Mutations in a minibinder designed against a PaaI family thioesterase

The starting design was a 65-residue minibinder that laid two helices against a PaaI family thioesterase from Eubacteriales, covering part of the target's N-terminal helix, the following loop and a nearby strand. All structures and effects on binding were predicted by computation, and none was measured.

Target sequence: MNKEQWEQEVLRFEAEYEDDSPFDRKLERVFYGCNFEEQRISHRFAAQPWQKNERGDVHGGIISSMFDSAIGLTAIFAAGWREATTIDLNVSFLRPLDGDSHAIIHTYIVKNGRSIIRLRGEMICEESGKLVATATGSWFPL

Starting binder sequence: GRSASDERRDEAARFFRRVAKILRIIRFIAKSADPDDPANRAKRRDQIRVLAAILIRLIARYRQR

In silico complex, binder last:
Amino acid sequence: MNKEQWEQEVLRFEAEYEDDSPFDRKLERVFYGCNFEEQRISHRFAAQPWQKNERGDVHGGIISSMFDSAIGLTAIFAAGWREATTIDLNVSFLRPLDGDSHAIIHTYIVKNGRSIIRLRGEMICEESGKLVATATGSWFPL
Amino acid sequence: GRSASDERRDEAARFFRRVAKILRIIRFIAKSADPDDPANRAKRRDQIRVLAAILIRLIARYRQR
Repeated sequence: MNKEQWEQEVLRFEAEYEDDSPFDRKLERVFYGCNFEEQRISHRFAAQPWQKNERGDVHGGIISSMFDSAIGLTAIFAAGWREATTIDLNVSFLRPLDGDSHAIIHTYIVKNGRSIIRLRGEMICEESGKLVATATGSWFPL
Repeated sequence: GRSASDERRDEAARFFRRVAKILRIIRFIAKSADPDDPANRAKRRDQIRVLAAILIRLIARYRQR
């Protein structure tokens, strides 16, 4: 696919793929753009009150869940709209994510193999512009 | 089991979530348009047309239930 075809396919996927998981719905993932050259799909999450730790920052388990949700959806796209399951997800926490902020996750398709799709992710705090976490992961198409 | 009114309620909820999702994507694309770049504007217009067609079909199918 060329740039226009790929980016239109991403939009069609984001509009038409039914993600009916109660957990993913509760995270409230929102499309935030894509880029063919980077093989990137981006998503935005608004931090929610139930996600805060005692310090008022987003709990690390929730940050990991946001990565799983965004990277997993991108893996499904890369698999040709096939369901895909998480094989591994490694998250490195670099800065707190303020519990009243928004997370932007940029997911990059590193390798689209027949059996394993390899991806990486970056989480940026929208308000500060700072990198707050990174992730790597592998997904298996079912 | 589940009642017929529960099923209608679930179908309505799914429909409105999907409509809201498509509208958010359209809004994002519209905000991303560069008014000083004709190629970017044309690209964003074409993307919105695709999404609008999907939305119209979704609404038409829901109304036929």

On the binder's first helix, R17 lay against target R25, R18 formed a salt bridge with target E18, and K21 hydrogen-bonded to the target backbone. Binder I22, I25, F28 and I29 made a hydrophobic face over target L11, E14, A15 and F31 to G33. On the second helix, K43 paired with target E7, Q47 and L51 met target L11, and I54 rested on target R12, A15 and E16. This design was the first running best.

1. The first design changed R to K at position 18, where the arginine paired with target E18. The calculation strongly disfavored it. Lysine kept the salt bridge, while binder F28 lost contact with target F31. The shorter side chain may have shifted the helix, but the contacts do not fully explain so large an effect.

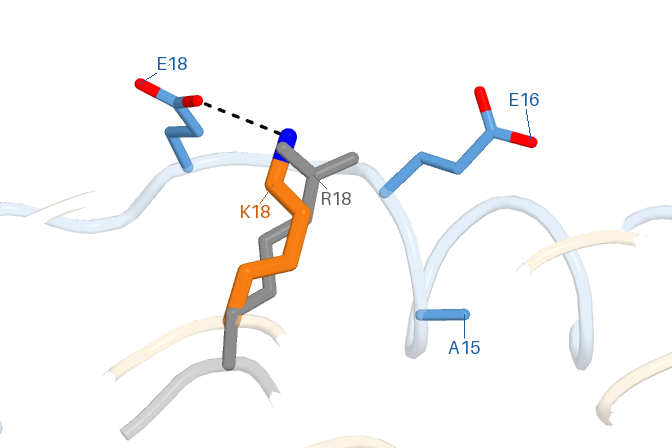
R to K at position 18, with the old side chain gray, the new one orange and target A15, E16 and E18 blue. Dashes in these pictures mark polar contacts in a single prediction; only those that persist from model to model count as bonds in the text.

2. R to Q at position 18 was combined with K to R at position 21. Binder R18 had paired with target E18, and K21 had touched target A15 and hydrogen-bonded to the backbone of E14 and Y17. The pair was predicted to destabilize the complex. Both new residues bonded to the target backbone, but the salt bridge disappeared, and binder F28 and I29 left target G33 and L11, respectively. These losses may have outweighed the new bonds.

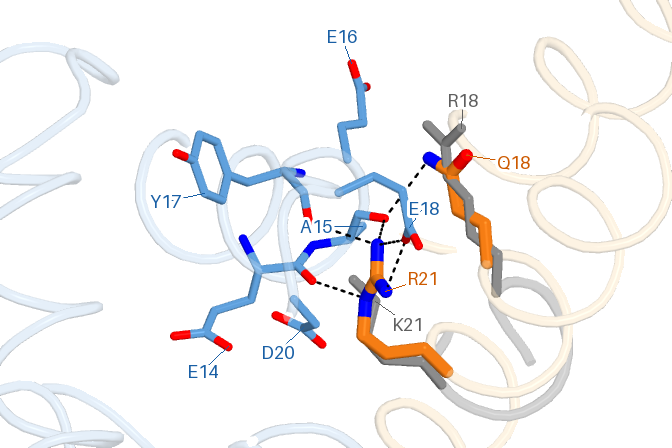
R to Q at position 18 and K to R at position 21, near target E14, A15, Y17 and E18.

3. I to V at position 25 shortened a side chain lying against target E14 and F31. A large destabilization was predicted. The binder could not be placed reliably, suggesting that valine was too small to span the gap between the target's helix and strand.

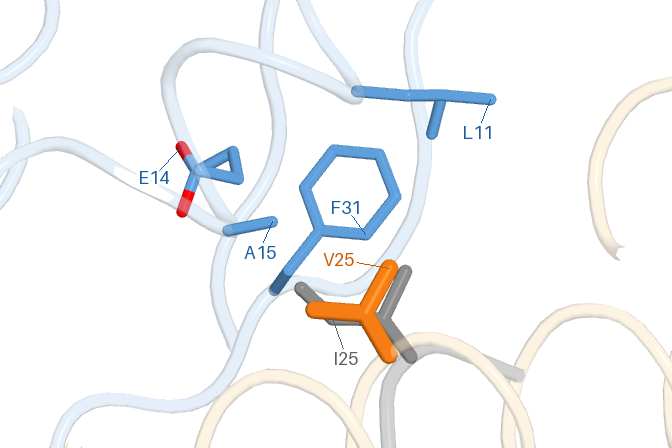
I to V at position 25, with target L11, E14, A15 and F31.

4. This design carried I to L at position 22 and R to M at position 24, where the original residues touched target A15 and grazed target V30, respectively. It was disfavored. Leucine stayed on A15, methionine settled against V30, and binder R14 gained a salt bridge to target E18. These contacts do not explain the result.

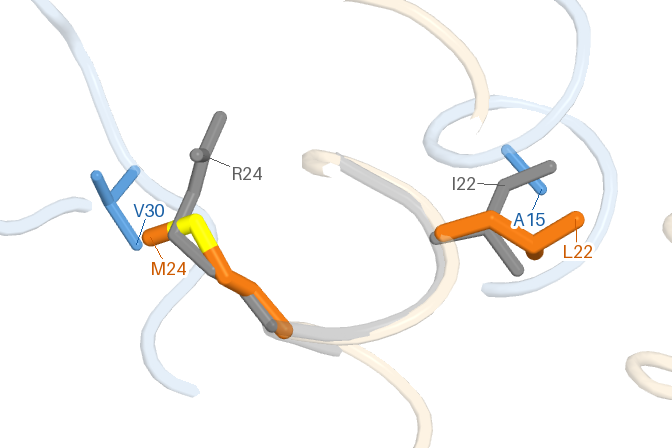
I to L at position 22 and R to M at position 24, beside target A15 and V30.

5. R to T at position 18 and I to Q at position 22 replaced partners of target E18 and A15. Together they were predicted to destabilize the complex greatly, and no dependable placement emerged. Removing a charge and putting a polar group on the hydrophobic face could each have contributed.

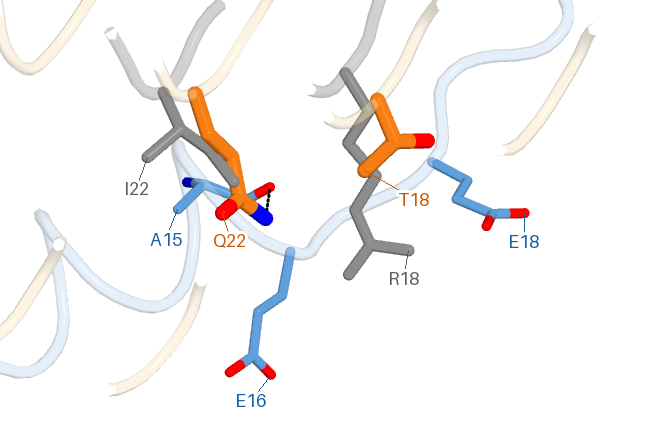
R to T at position 18 and I to Q at position 22, near target A15, E16 and E18.

6. I to L at position 54 altered the residue resting on target R12, A15 and E16. The mutation was heavily disfavored. Leucine reached only E16, although binder I25 gained contact with target A15. Isoleucine branches closer to the backbone, a shape that probably fitted this turn of the target helix better.

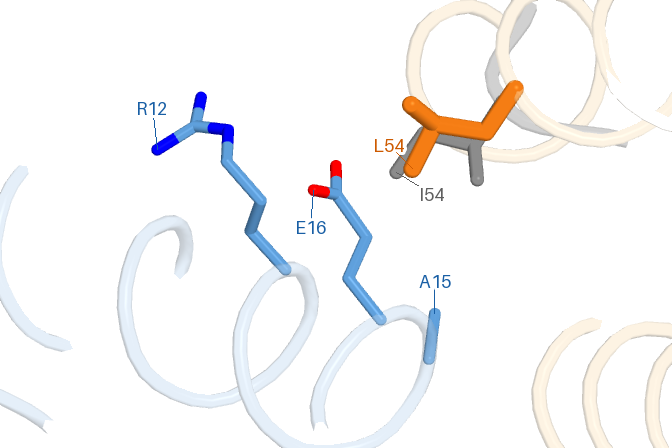
I to L at position 54, with target R12, A15 and E16.

7. Q to L at position 47 replaced a polar residue lying against target L11. The calculation predicted a much less stable complex and left the binder's position uncertain. Despite its hydrophobic neighbor, this site may suit glutamine's longer shape or polar tip.

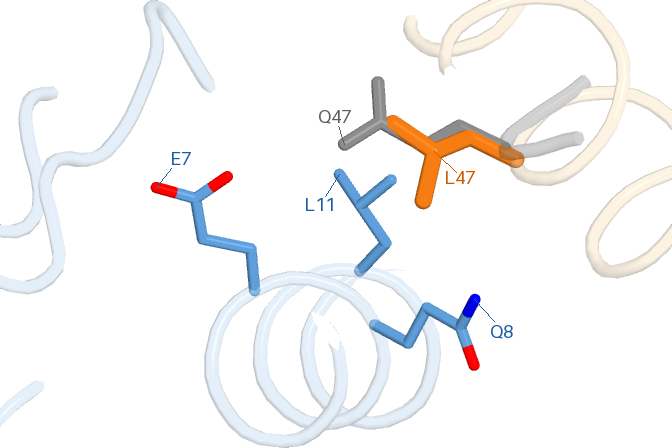
Q to L at position 47, near target E7, Q8 and L11.

8. K to H at position 21 changed the residue bonded to the backbone of target E14 and Y17. This was predicted to be destabilizing. Histidine kept only the E14 bond, binder F28 traded target F31 and G33 for R44, and binder I29 left target L11. A short, mostly neutral ring probably served the backbone carbonyls less well than a long, positive side chain.

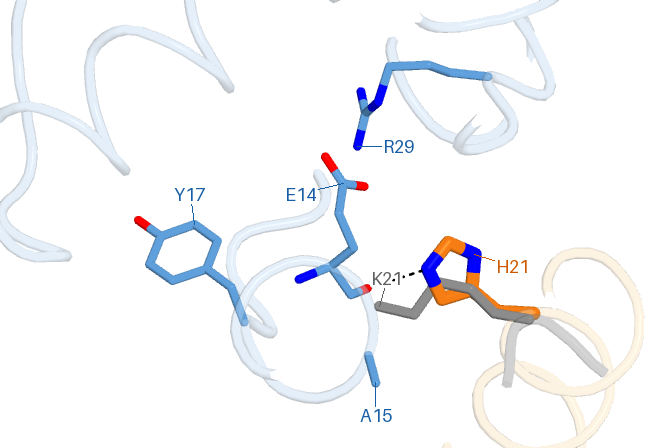
K to H at position 21, with target E14, A15 and Y17.

9. Q to Y at position 47 came with L to A at position 51; both original residues touched target L11. The design was strongly disfavored, and its contacts could not be assigned with confidence. Tyrosine may have crowded the site, or alanine may have left a cavity.

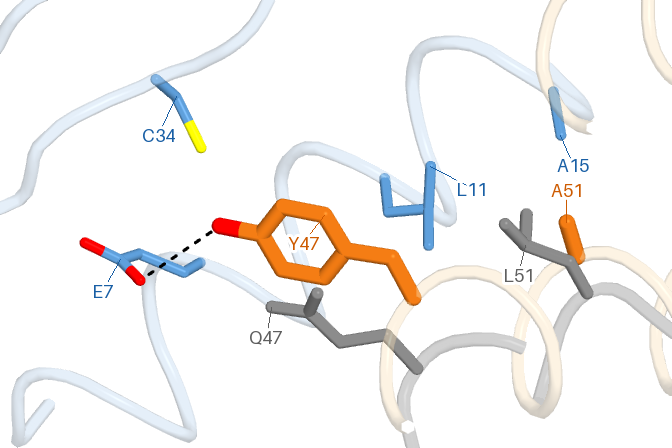
Q to Y at position 47 and L to A at position 51, around target E7, L11 and A15.

10. R to D at position 17 reversed the charge of a residue lying against the similarly charged target R25. Substantial destabilization was predicted. Aspartate only brushed R25, suggesting that contact along arginine's long side chain mattered more than charge complementarity.

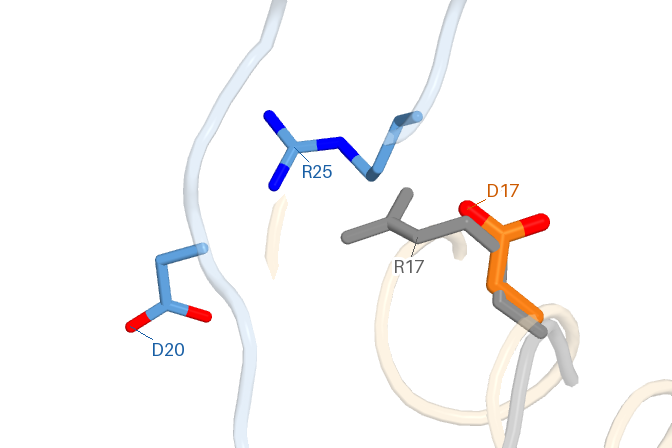
R to D at position 17, near target D20 and R25.

11. K to I at position 21 was paired with K to H at position 43. The first lysine had bonded to the target backbone, and the second had paired with target E7 near K3. The calculation disfavored the combination. Isoleucine scarcely reached target E14, and histidine leaned on target E4. The lost hydrogen bonds, the lost salt bridge or both may have been responsible.

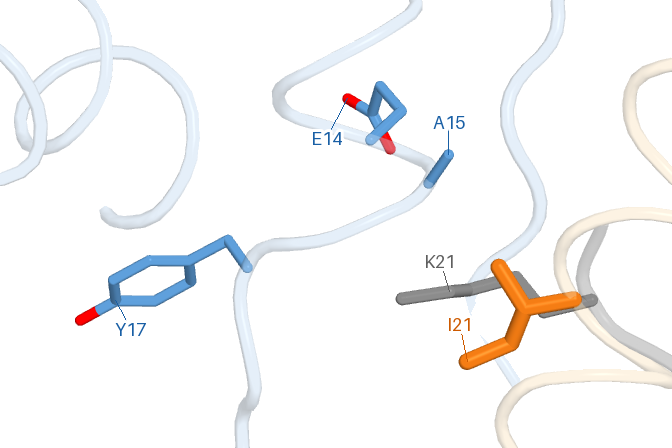
K to I at position 21, with target E14, A15 and Y17.

12. R to W at position 17 and I to N at position 54 changed the residues touching target R25 and the target patch of R12, A15 and E16. The complex was predicted to be far less stable. No trustworthy arrangement was found, possibly because of the bulky ring, the polar replacement for isoleucine or both.

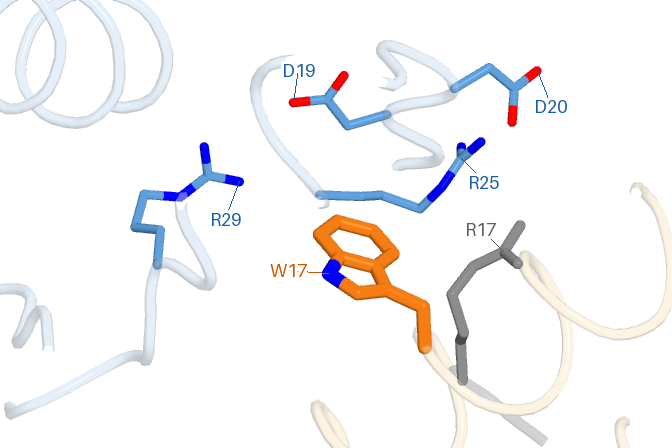
R to W at position 17, among target D19, D20, R25 and R29.

13. I to Y at position 25 accompanied F to I at position 28. The original residues together covered target E14 and F31 to G33. This design was sharply disfavored, and its binding geometry remained unresolved. Moving the aromatic bulk one helical turn may have spoiled the fit against the strand.

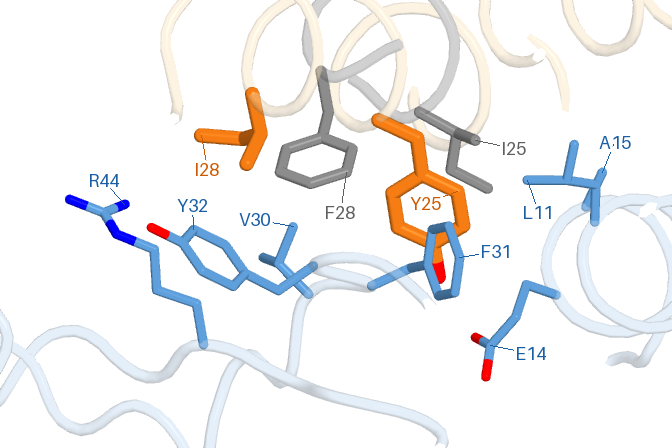
I to Y at position 25 and F to I at position 28, with target E14, F31 and Y32.

14. R to Q at position 17 removed the positive charge beside target R25. It was predicted to destabilize the complex severely. Glutamine made no persistent target contact, binder F28 lost target F31 and G33, and binder I29 lost target L11. The arginine may therefore have helped seat the whole helix.

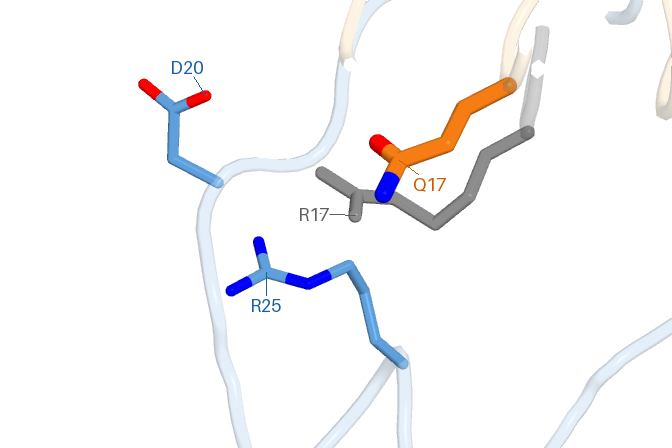
R to Q at position 17, beside target D20 and R25.

15. R to K at position 18 was combined with I to L at position 25. The arginine had paired with target E18, and the isoleucine had touched target E14 and F31. The calculation favored this design, which became the running best. Lysine kept the salt bridge, and leucine added target A15 to the existing contacts. Because the lysine alone had been strongly disfavored, improved leucine packing is a plausible explanation, although leucine was never tested separately.

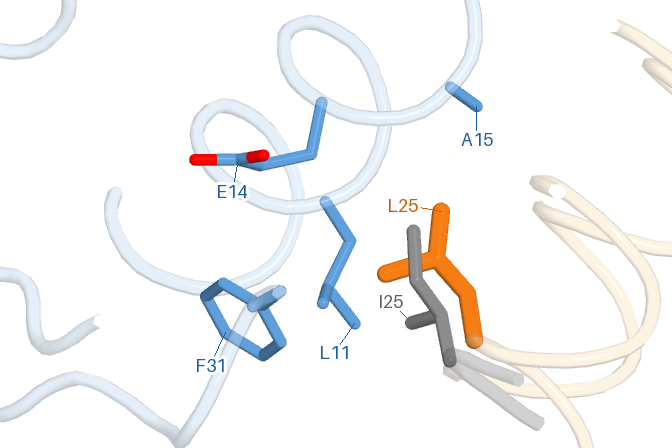
I to L at position 25, with target L11, E14, A15 and F31.

16. On that background, V to L at position 50 lengthened a residue touching target R12. The mutation was predicted to stabilize the complex and was carried forward. Leucine lay against target Q8 instead, so its extra reach probably gave a better fit along the target helix.

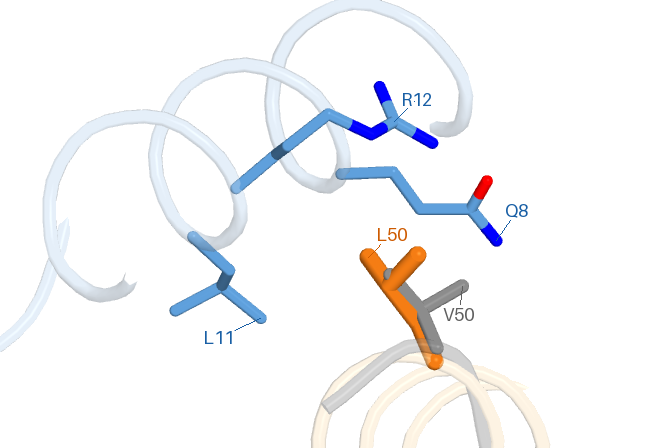
V to L at position 50, near target Q8, L11 and R12.

17. I to Q at position 29 changed a hydrophobic neighbor of target L11. Predicted stability was essentially unchanged, and the running best was retained. Glutamine also touched L11, perhaps substituting for isoleucine through its methylene groups.

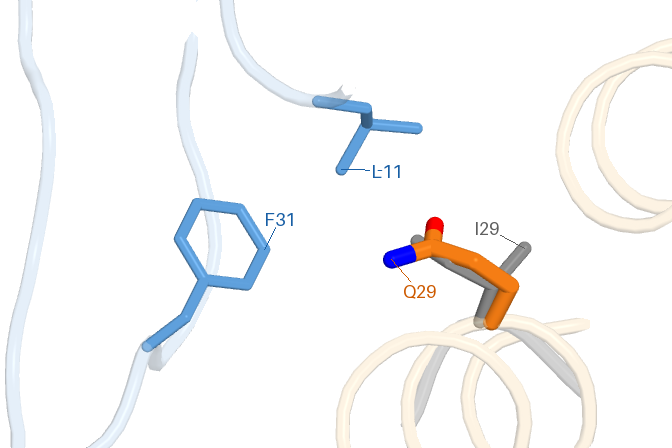
I to Q at position 29, with target L11 and F31.

18. K to R at position 21 was tested alone. In the running best, the lysine bonded to the backbone of target E14, A15 and Y17. The calculation showed no clear preference, so lysine stayed. Arginine kept the E14 and A15 bonds, suggesting that either long, positive donor could serve.

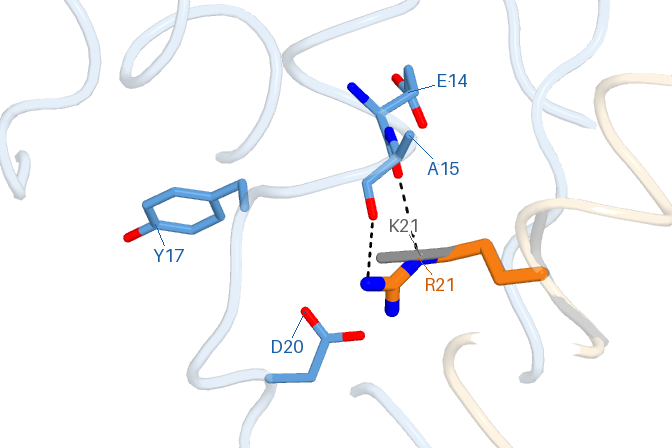
K to R at position 21, beside target E14, A15 and Y17.

19. K to Y at position 43 and L to Q at position 50 replaced the salt-bridge partner of target E7 and the residue against target Q8. The predicted effect was about neutral, and neither was adopted. Tyrosine hydrogen-bonded to E7 and touched target E4, possibly offsetting the lost salt bridge, while glutamine still reached Q8.

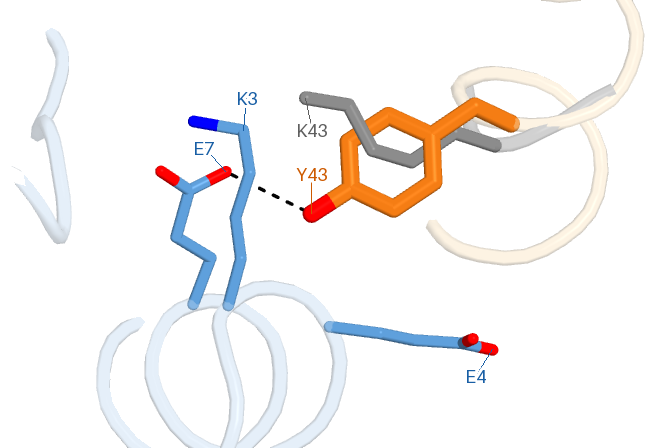
K to Y at position 43, with target K3, E4 and E7.

Design 16 was the best overall, carrying R to K at position 18, I to L at position 25 and V to L at position 50. The calculation strongly favored it over the starting design, and its interface was modelled with confidence.

Final binder sequence: GRSASDERRDEAARFFRKVAKILRLIRFIAKSADPDDPANRAKRRDQIRLLAAILIRLIARYRQR

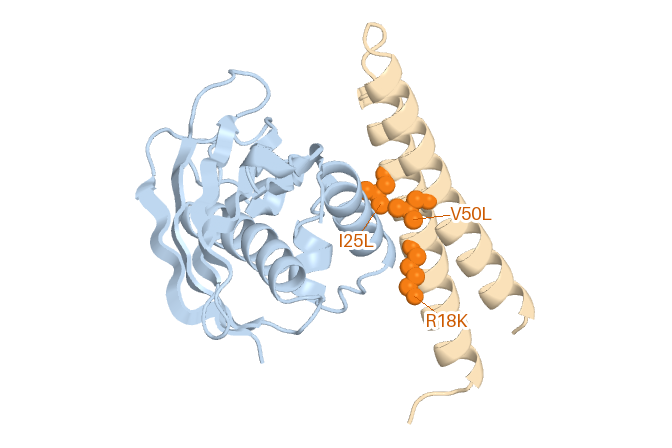
The final complex, with the target pale blue, the binder pale orange and the mutated side chains as orange spheres.

The predictions favored a largely hydrophobic binder face over target L11, A15 and the F31 strand, built from I22, L25, F28, L51 and I54. Shape mattered: position 54 preferred isoleucine to leucine, whereas leucine at 25 was favored together with lysine at 18. Position 50 did well with enough length to reach target Q8, and position 29 tolerated glutamine.

Around that face, the calculation favored binder R17 against target R25, a positive residue at 18 for target E18, lysine or arginine at 21 for the target backbone, and glutamine at 47. At position 43, a salt bridge or hydrogen bond to target E7 appeared acceptable. The predictions argued against shortening residues 17 or 25, placing histidine at 21 or leucine at 47, and assuming that a conservative mutation would be harmless.